# A minibinder against an FBA_3 domain-containing protein

The target is an FBA_3 domain-containing protein from Hymenolepis diminuta, or possibly one domain of it: MKQMLASSSMPSSSTEKKEKNHSRVKELLPPSRWSLLPPIIEGRSWCAAVNIPDSGVLVIGGFGMNGLPLCSTELLTRLPNEGGCVGGEKWQWRHFPPMNYDHRGFPLSVYFQRRVYVVGCGEYVHKMEMLDMETGGQWTSLPFYCVRLNIQSMARVGKELFVLVLDKPGLYSIELDGDLKRLFGKWRKRKSGSLAKLMAAHFK

The starting design is a 77-residue minibinder: SSDEDNIRYLNLYFEVDEDNLEVFDEILRTVLRERRRHPDPRVQIDVLVVLRAKDEASLRRLQRRFIELVARIRALL

Folding the sequences together gives this model.
Amino acid sequence: MKQMLASSSMPSSSTEKKEKNHSRVKELLPPSRWSLLPPIIEGRSWCAAVNIPDSGVLVIGGFGMNGLPLCSTELLTRLPNEGGCVGGEKWQWRHFPPMNYDHRGFPLSVYFQRRVYVVGCGEYVHKMEMLDMETGGQWTSLPFYCVRLNIQSMARVGKELFVLVLDKPGLYSIELDGDLKRLFGKWRKRKSGSLAKLMAAHFK
Amino acid sequence: SSDEDNIRYLNLYFEVDEDNLEVFDEILRTVLRERRRHPDPRVQIDVLVVLRAKDEASLRRLQRRFIELVARIRALL
Repeated sequence: MKQMLASSSMPSSSTEKKEKNHSRVKELLPPSRWSLLPPIIEGRSWCAAVNIPDSGVLVIGGFGMNGLPLCSTELLTRLPNEGGCVGGEKWQWRHFPPMNYDHRGFPLSVYFQRRVYVVGCGEYVHKMEMLDMETGGQWTSLPFYCVRLNIQSMARVGKELFVLVLDKPGLYSIELDGDLKRLFGKWRKRKSGSLAKLMAAHFK
Repeated sequence: SSDEDNIRYLNLYFEVDEDNLEVFDEILRTVLRERRRHPDPRVQIDVLVVLRAKDEASLRRLQRRFIELVARIRALL
């Protein structure tokens, strides 16, 4: 996936998944707001990306250069810019904790209150894992052991996670605000439905 | 940060198809226009949309139109 950086005012996930990634640099083009990013450490395609407030952009999984799905993640973060010099923004990639699963190379991700949640498109919800950005270091499986919802798409709105489910078709939700251990068995079916797609937009 | 814990959410839920996308557009623009007149940094507007279409090709077209619509609205803000 090509790394592109617009102005640092990207509050909601305006990031896009892109086919095939270069390990380096986009081509230089017209002036304005484009700047060159450092190359991502591992080339990847079809990865997920999520904005982490005050930290940067976390890039998650996807397919590596060898065509195999990745568990690795990387954080694009802004270096402290203290030089009163012209500089502009300096960015760096660094390795972030790898996931426990590769999620079949098609990760879906959301961010809520210092936690990143990931599951693969077409996976059952019990494959979902979470990284706590404050205590982090290891992704943790969520307690959905007995829940059989096959996830087609996923979005966060407010304090709720919404998923579209394939094999029991419909829209389902769960509240993210609370003790993760108490999420077990609390999924709500909000609507039955057929061919659909879930989209979210966040405005400050 | 602790500021995230003080955010209040105004959640808007829509079901959108090819027939009502323009209505969705008008509603969202109206809400955000009023938001700009009375800004409150403690409130975030979150919009969830279930896009529905009769077949896969129509769904992909609708998704593209939705993405473009949101991008245009953001450009006005």

The site is built mainly from strands. The binder's second strand pairs, backbone to backbone, with the target segment from Lys197 to Phe203. Side chains from both binder strands meet target Val157 and Phe162, its helices cover target Met199 and Phe203, and its acidic N-terminal loop reaches target Arg114.

All structures and binding outcomes here are computed predictions, not measurements. Each variant is made from, and compared with, the best design so far, called the incumbent. Mutations always refer to the binder.

## The binder's two strands

Val49Asn, in the second strand, leaves predicted binding about the same and is not kept. Both residues hydrogen-bond to target Met199 through the backbone, an interaction that needs no particular side chain.

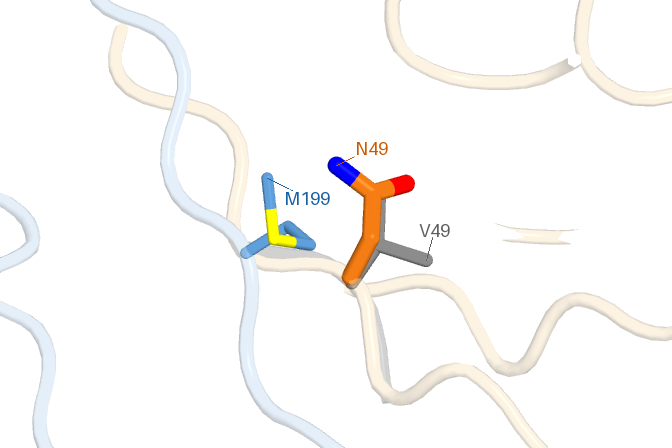
Val49Asn beside target Met199, with the old side chain gray, the new one orange and the target blue. Dashes in these pictures mark polar contacts in a single prediction; the text counts only contacts that most of the models share.

Tyr13Phe/Val50Met, one mutation in each strand, is a better predicted binder and becomes the incumbent. Position 13 loses its hydroxyl but still rests on target Phe162. Where Val50 only grazes the target, the longer methionine settles against target Leu171 and Ala196, although binder Leu59 loses target Leu195. Better nonpolar filling is a plausible explanation, but this pair alone cannot assign the credit.

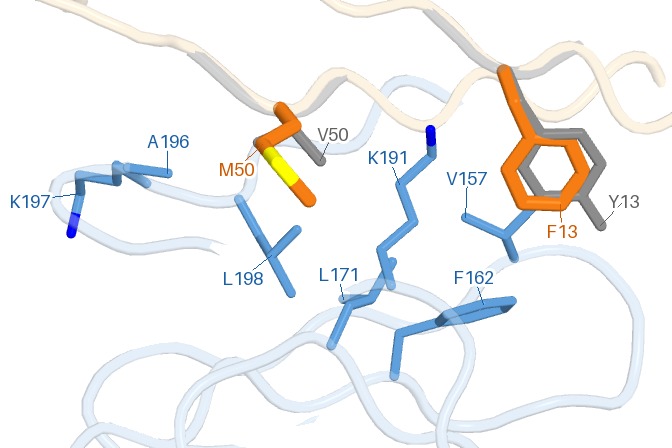
Tyr13Phe/Val50Met among target residues including Phe162, Leu171 and Ala196.

## Around target Phe203 and Arg156

With Leu28Gln, in the first helix, the design is predicted to bind far worse. Leu28 lies against target Phe203, whereas the variant cannot be placed reliably on the target. A polar amide may disturb the nonpolar packing around this helix.

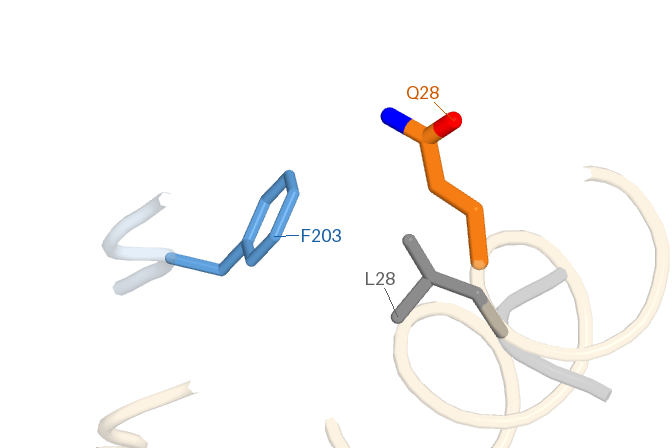
Leu28Gln overlaid on the incumbent's pose, beside target Phe203.

Asp46Lys, in the second strand, is a far poorer predicted binder. Asp46 forms a salt bridge with target Arg156, touches Val157, and hydrogen-bonds to His202 and the Gly158 backbone. The variant has no dependable bound arrangement, probably because lysine brings a positive charge toward the arginine and cannot accept hydrogen bonds as a carboxylate does.

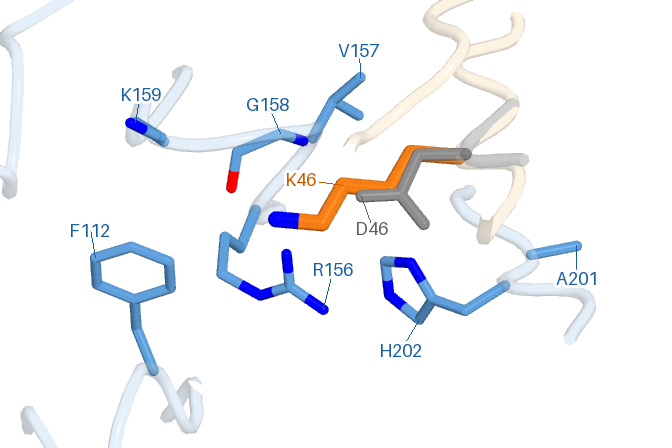
Asp46Lys overlaid near target Arg156, Val157, Gly158 and His202.

Leu12Phe, in the first strand, is predicted to bind better and is carried forward. Neither side chain contacts the target consistently, but other contacts change. Binder Val31 replaces Leu28 and Leu32 against target Phe203, binder Arg35 hydrogen-bonds to that residue's backbone, and binder Val49 gains packing against target Met199. The larger ring may act indirectly, adjusting how the first helix sits.

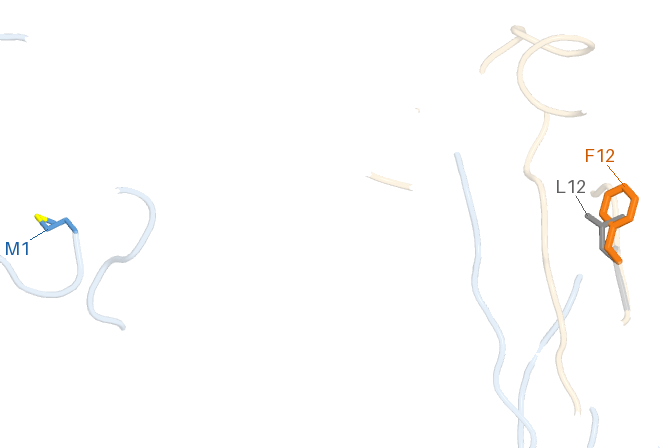
Leu12Phe, shown with target Met1.

## The helices and the edges of the site

Leu28Gln/Gln63Met changes both helices and gives a far poorer predicted binder. In the incumbent, Leu28 no longer has a persistent target contact, while Gln63 lies against target Lys197 and Met199. No trustworthy complex emerges for the variant. Its resemblance to Leu28Gln alone suggests that the leucine matters within the binder itself.

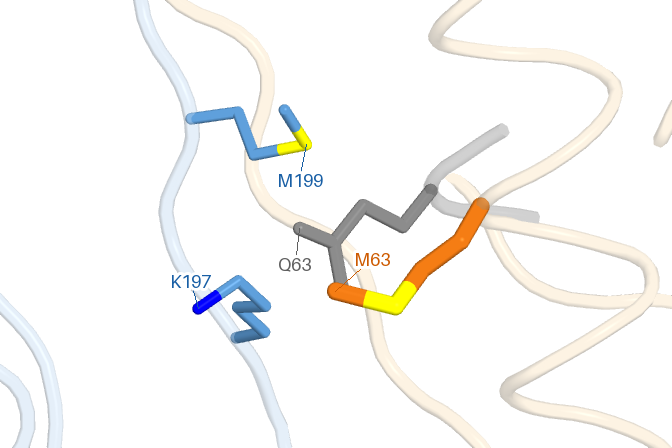
Gln63Met overlaid beside target Lys197 and Met199.

Gln63Met alone is predicted to bind about as well as the incumbent, which stays. Methionine keeps glutamine's contacts with target Lys197 and Met199. Nearby, a backbone hydrogen bond from binder Ala53 to target Leu195 replaces the bond from binder Arg52 to target Ser194. This points to Leu28Gln as the main liability in the preceding pair.

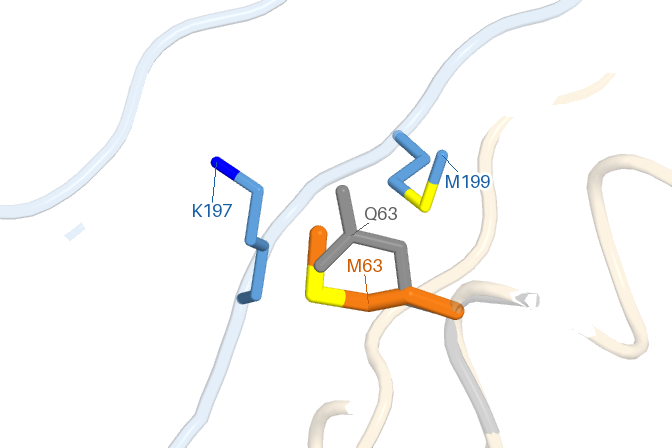
Gln63Met with target Lys197 and Met199.

Val43Met, early in the second strand, is predicted to bind worse. Valine only brushes target Phe203, and methionine only brushes Lys204. However, the contacts gained with Leu12Phe disappear, and binder Leu28, Leu32 and Ile45 meet Phe203 instead. The longer side chain seems to rearrange its neighbors while adding little itself.

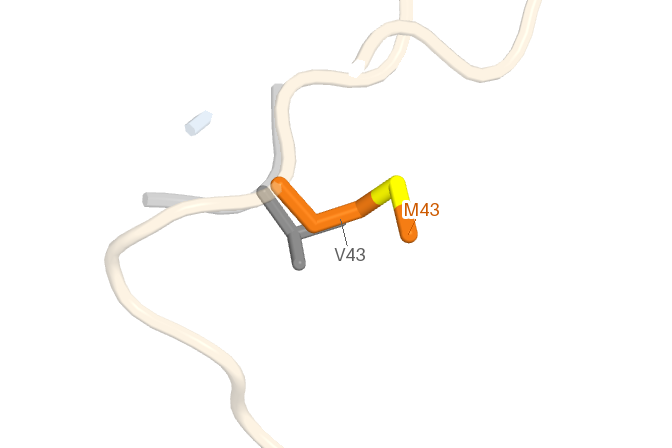
Val43Met, with no target residue near enough to draw.

Asp17Ser/Leu28Gln, in a loop and the first helix, makes no appreciable difference to predicted binding and is set aside. Neither position holds a stable target contact before or after. Elsewhere, hydrogen bonds are exchanged and binder Glu15 loses its salt bridge to target Lys191, which does not explain why Gln28 is tolerated here.

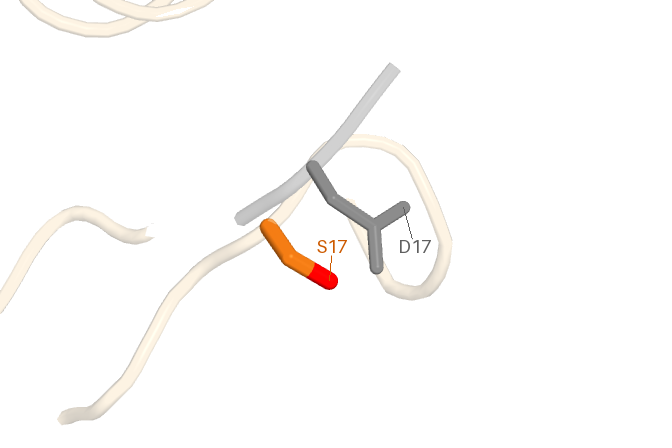
The Asp17Ser mutation of the pair, with no target residue in drawing range.

Asp17Ser by itself is a better predicted binder and becomes the incumbent. Serine, like aspartate, has no lasting contact with the target, so the contacts leave the gain unexplained. In the preceding pair, this benefit apparently offsets a cost from Leu28Gln.

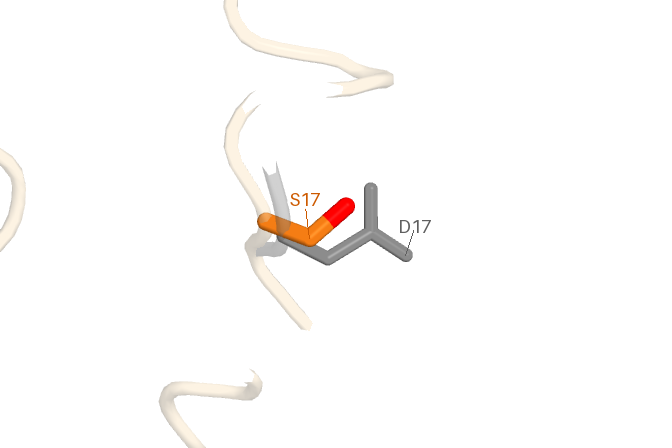
Asp17Ser, with no target residue close enough to show.

## Along the paired strand

Predicted binding is essentially unchanged by Ile45Leu, so isoleucine stays. Both isomers make the same backbone hydrogen bond with target Phe203, which is evidently undisturbed by moving the side chain's branch point.

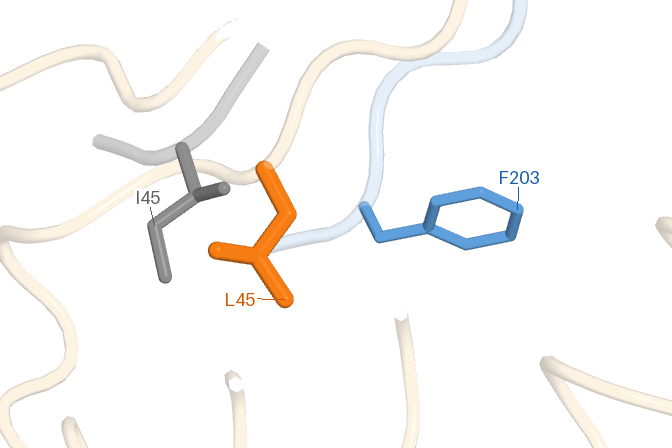
Ile45Leu next to target Phe203.

Gln44Arg is a comparable predicted binder and is not adopted. Glutamine skims the target, whereas arginine lies against target Lys204. Meanwhile, binder Glu4 loses its contacts with target Tyr111 and a hydrogen bond to Gln113, so gain and loss may cancel.

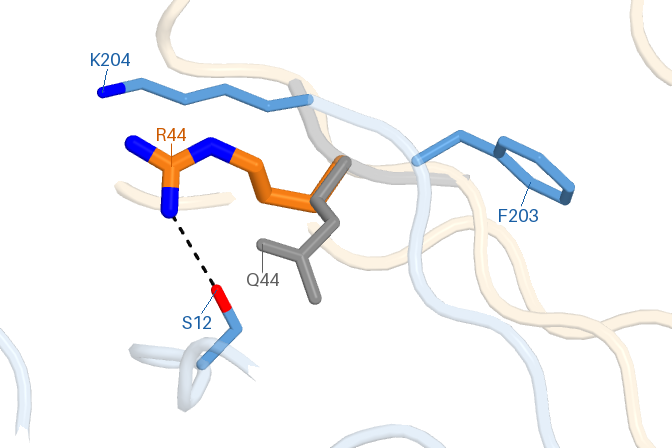
Gln44Arg with target Ser12, Phe203 and Lys204.

Met50Ser/Ile73Val, in the second strand and second helix, is predicted to bind far worse. In the incumbent, Met50 covers target Leu195 and Leu198, and Ile73 meets target Phe203. Both shorter replacements hardly reach the target, and binder Val31 also leaves Phe203. Lost hydrophobic packing is the likely cause, though the two mutations' shares are unknown.

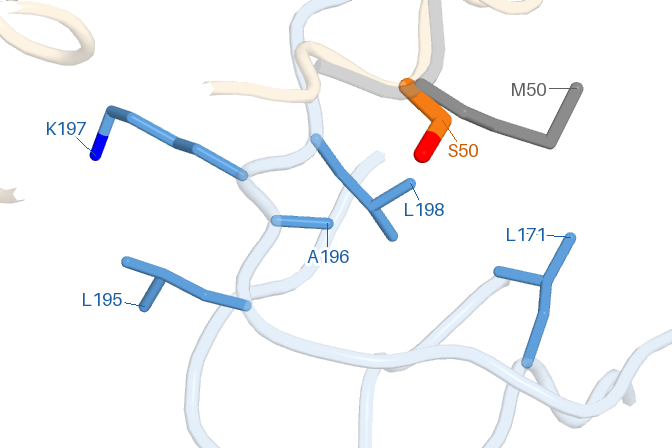
Met50Ser among target Leu171, Leu195, Ala196, Lys197 and Leu198.

Val31Asn/Arg52Asn, in the first helix and the loop after the second strand, yields a far poorer predicted binder. Asn31 gives up valine's contact with target Phe203. Arg52 lies along target Leu195 and hydrogen-bonds to the Ser194 backbone, whereas Asn52 makes only glancing contact, and the binder shifts on the site. Removing a positive charge near target Lys191 apparently cannot compensate, but neither mutation can be blamed alone.

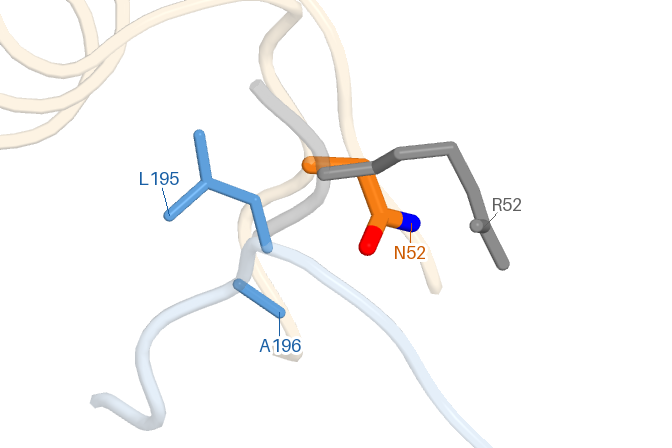
Arg52Asn beside target Leu195 and Ala196.

Leu48Tyr, midway along the second strand, is predicted to bind far worse. Leucine nestles among target Val157, Phe162 and Leu198, and the variant finds no reliable placement. This nonpolar patch probably has trouble accommodating a larger, rigid ring tipped with a hydroxyl.

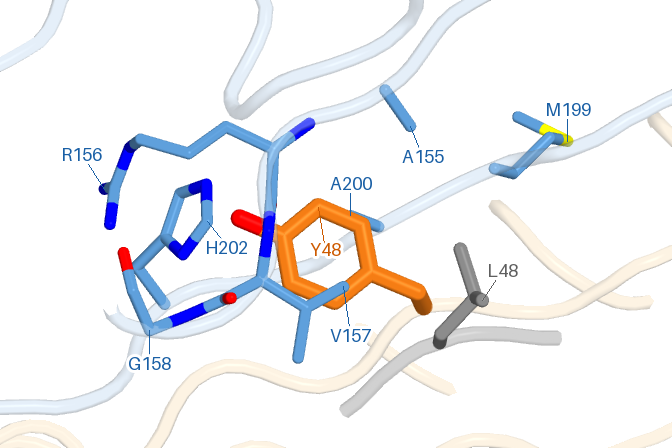
Leu48Tyr overlaid near target residues including Ala155, Val157 and Ala200.

## Over target Phe162 and Met199

Phe13Tyr restores the starting residue and is predicted to bind about equally well, so Phe13 remains. Tyrosine keeps the contact with target Phe162 but loses Val157. This tolerance suggests that Val50Met supplies most of the earlier paired gain.

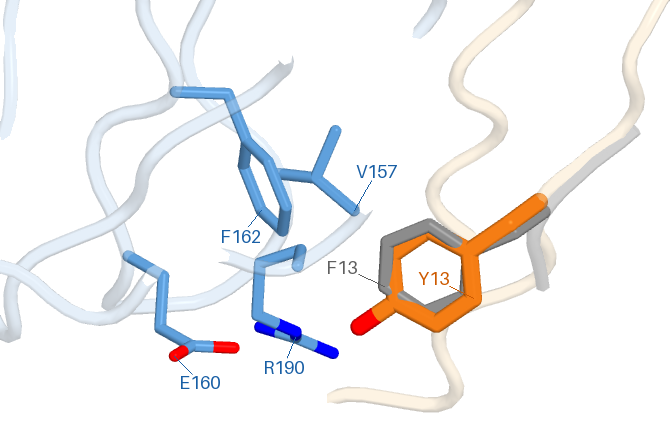
Phe13Tyr with target Val157, Glu160, Phe162 and Arg190.

Phe13Tyr/Gln63Met is a far poorer predicted binder. Position 13 still meets target Val157 and Phe162, and position 63 still meets Lys197 and Met199. Yet the binder moves, and its Glu15, Val31 and Arg35 lose target Leu195, Phe203 and Lys204, respectively. Each mutation is neutral separately, although Gln63Met is tested alone only before Asp17Ser. Their effects seem to depend on context in a way the local contacts do not explain.

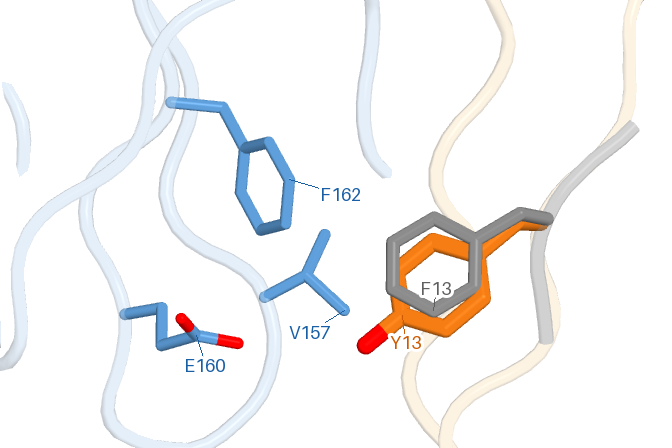
The Phe13Tyr mutation of the pair, with target Val157, Glu160 and Phe162.

With Gln63Phe/Leu77Tyr, in the second helix and at the C-terminus, the design is predicted to bind far worse. Phe63 retains the contacts with target Lys197 and Met199, but Tyr77 loses leucine's hold on target Phe203. Binder Val31 also leaves that ring, and the salt bridge from binder Glu15 to target Lys191 breaks. Either bulky replacement, or both, could be responsible.

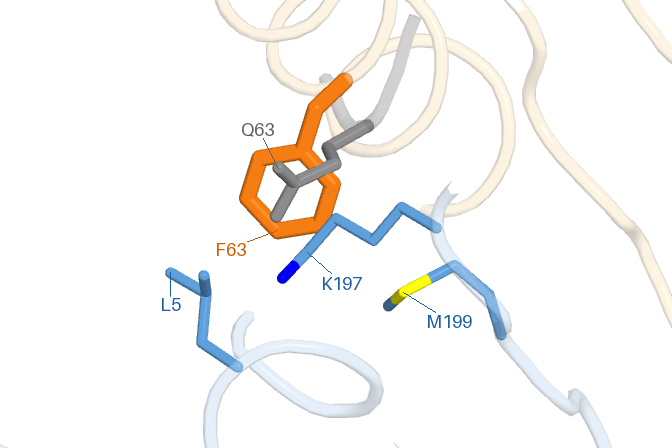
Gln63Phe with target Leu5, Lys197 and Met199.

## The interface as a whole

The best design carries Leu12Phe/Tyr13Phe/Asp17Ser/Val50Met and is a far better predicted binder than the start, with a confidently modeled interface: SSDEDNIRYLNFFFEVSEDNLEVFDEILRTVLRERRRHPDPRVQIDVLVMLRAKDEASLRRLQRRFIELVARIRALL

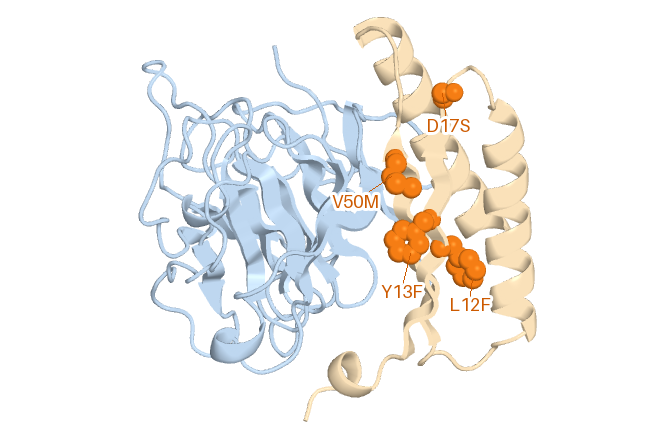
The final complex, with the target pale blue, the binder pale orange and the side chains that differ from the start as orange spheres.

The predictions favor a binder whose positions 45, 47, 49 and 51 pair with the target strand through the backbone, with some side-chain latitude at 45 and 49. The intervening positions appear more demanding: a carboxylate at 46 for target Arg156 and His202, a leucine-sized hydrophobe at 48, and a long nonpolar side chain at 50. Either phenylalanine or tyrosine can serve at 13, against target Phe162.

The favored model also surrounds target Phe203 with aliphatic binder residues, including Val31, Ile73 and Leu77, and keeps binder Arg52 along target Leu195, though these four are tested only in pairs. Away from direct contact, the predictions favor phenylalanine at 12, serine at 17 and leucine at 28. They argue against reversing the charge at 46, tyrosine at 48, methionine at 43, glutamine at 28, and assuming that individually neutral mutations stay neutral together.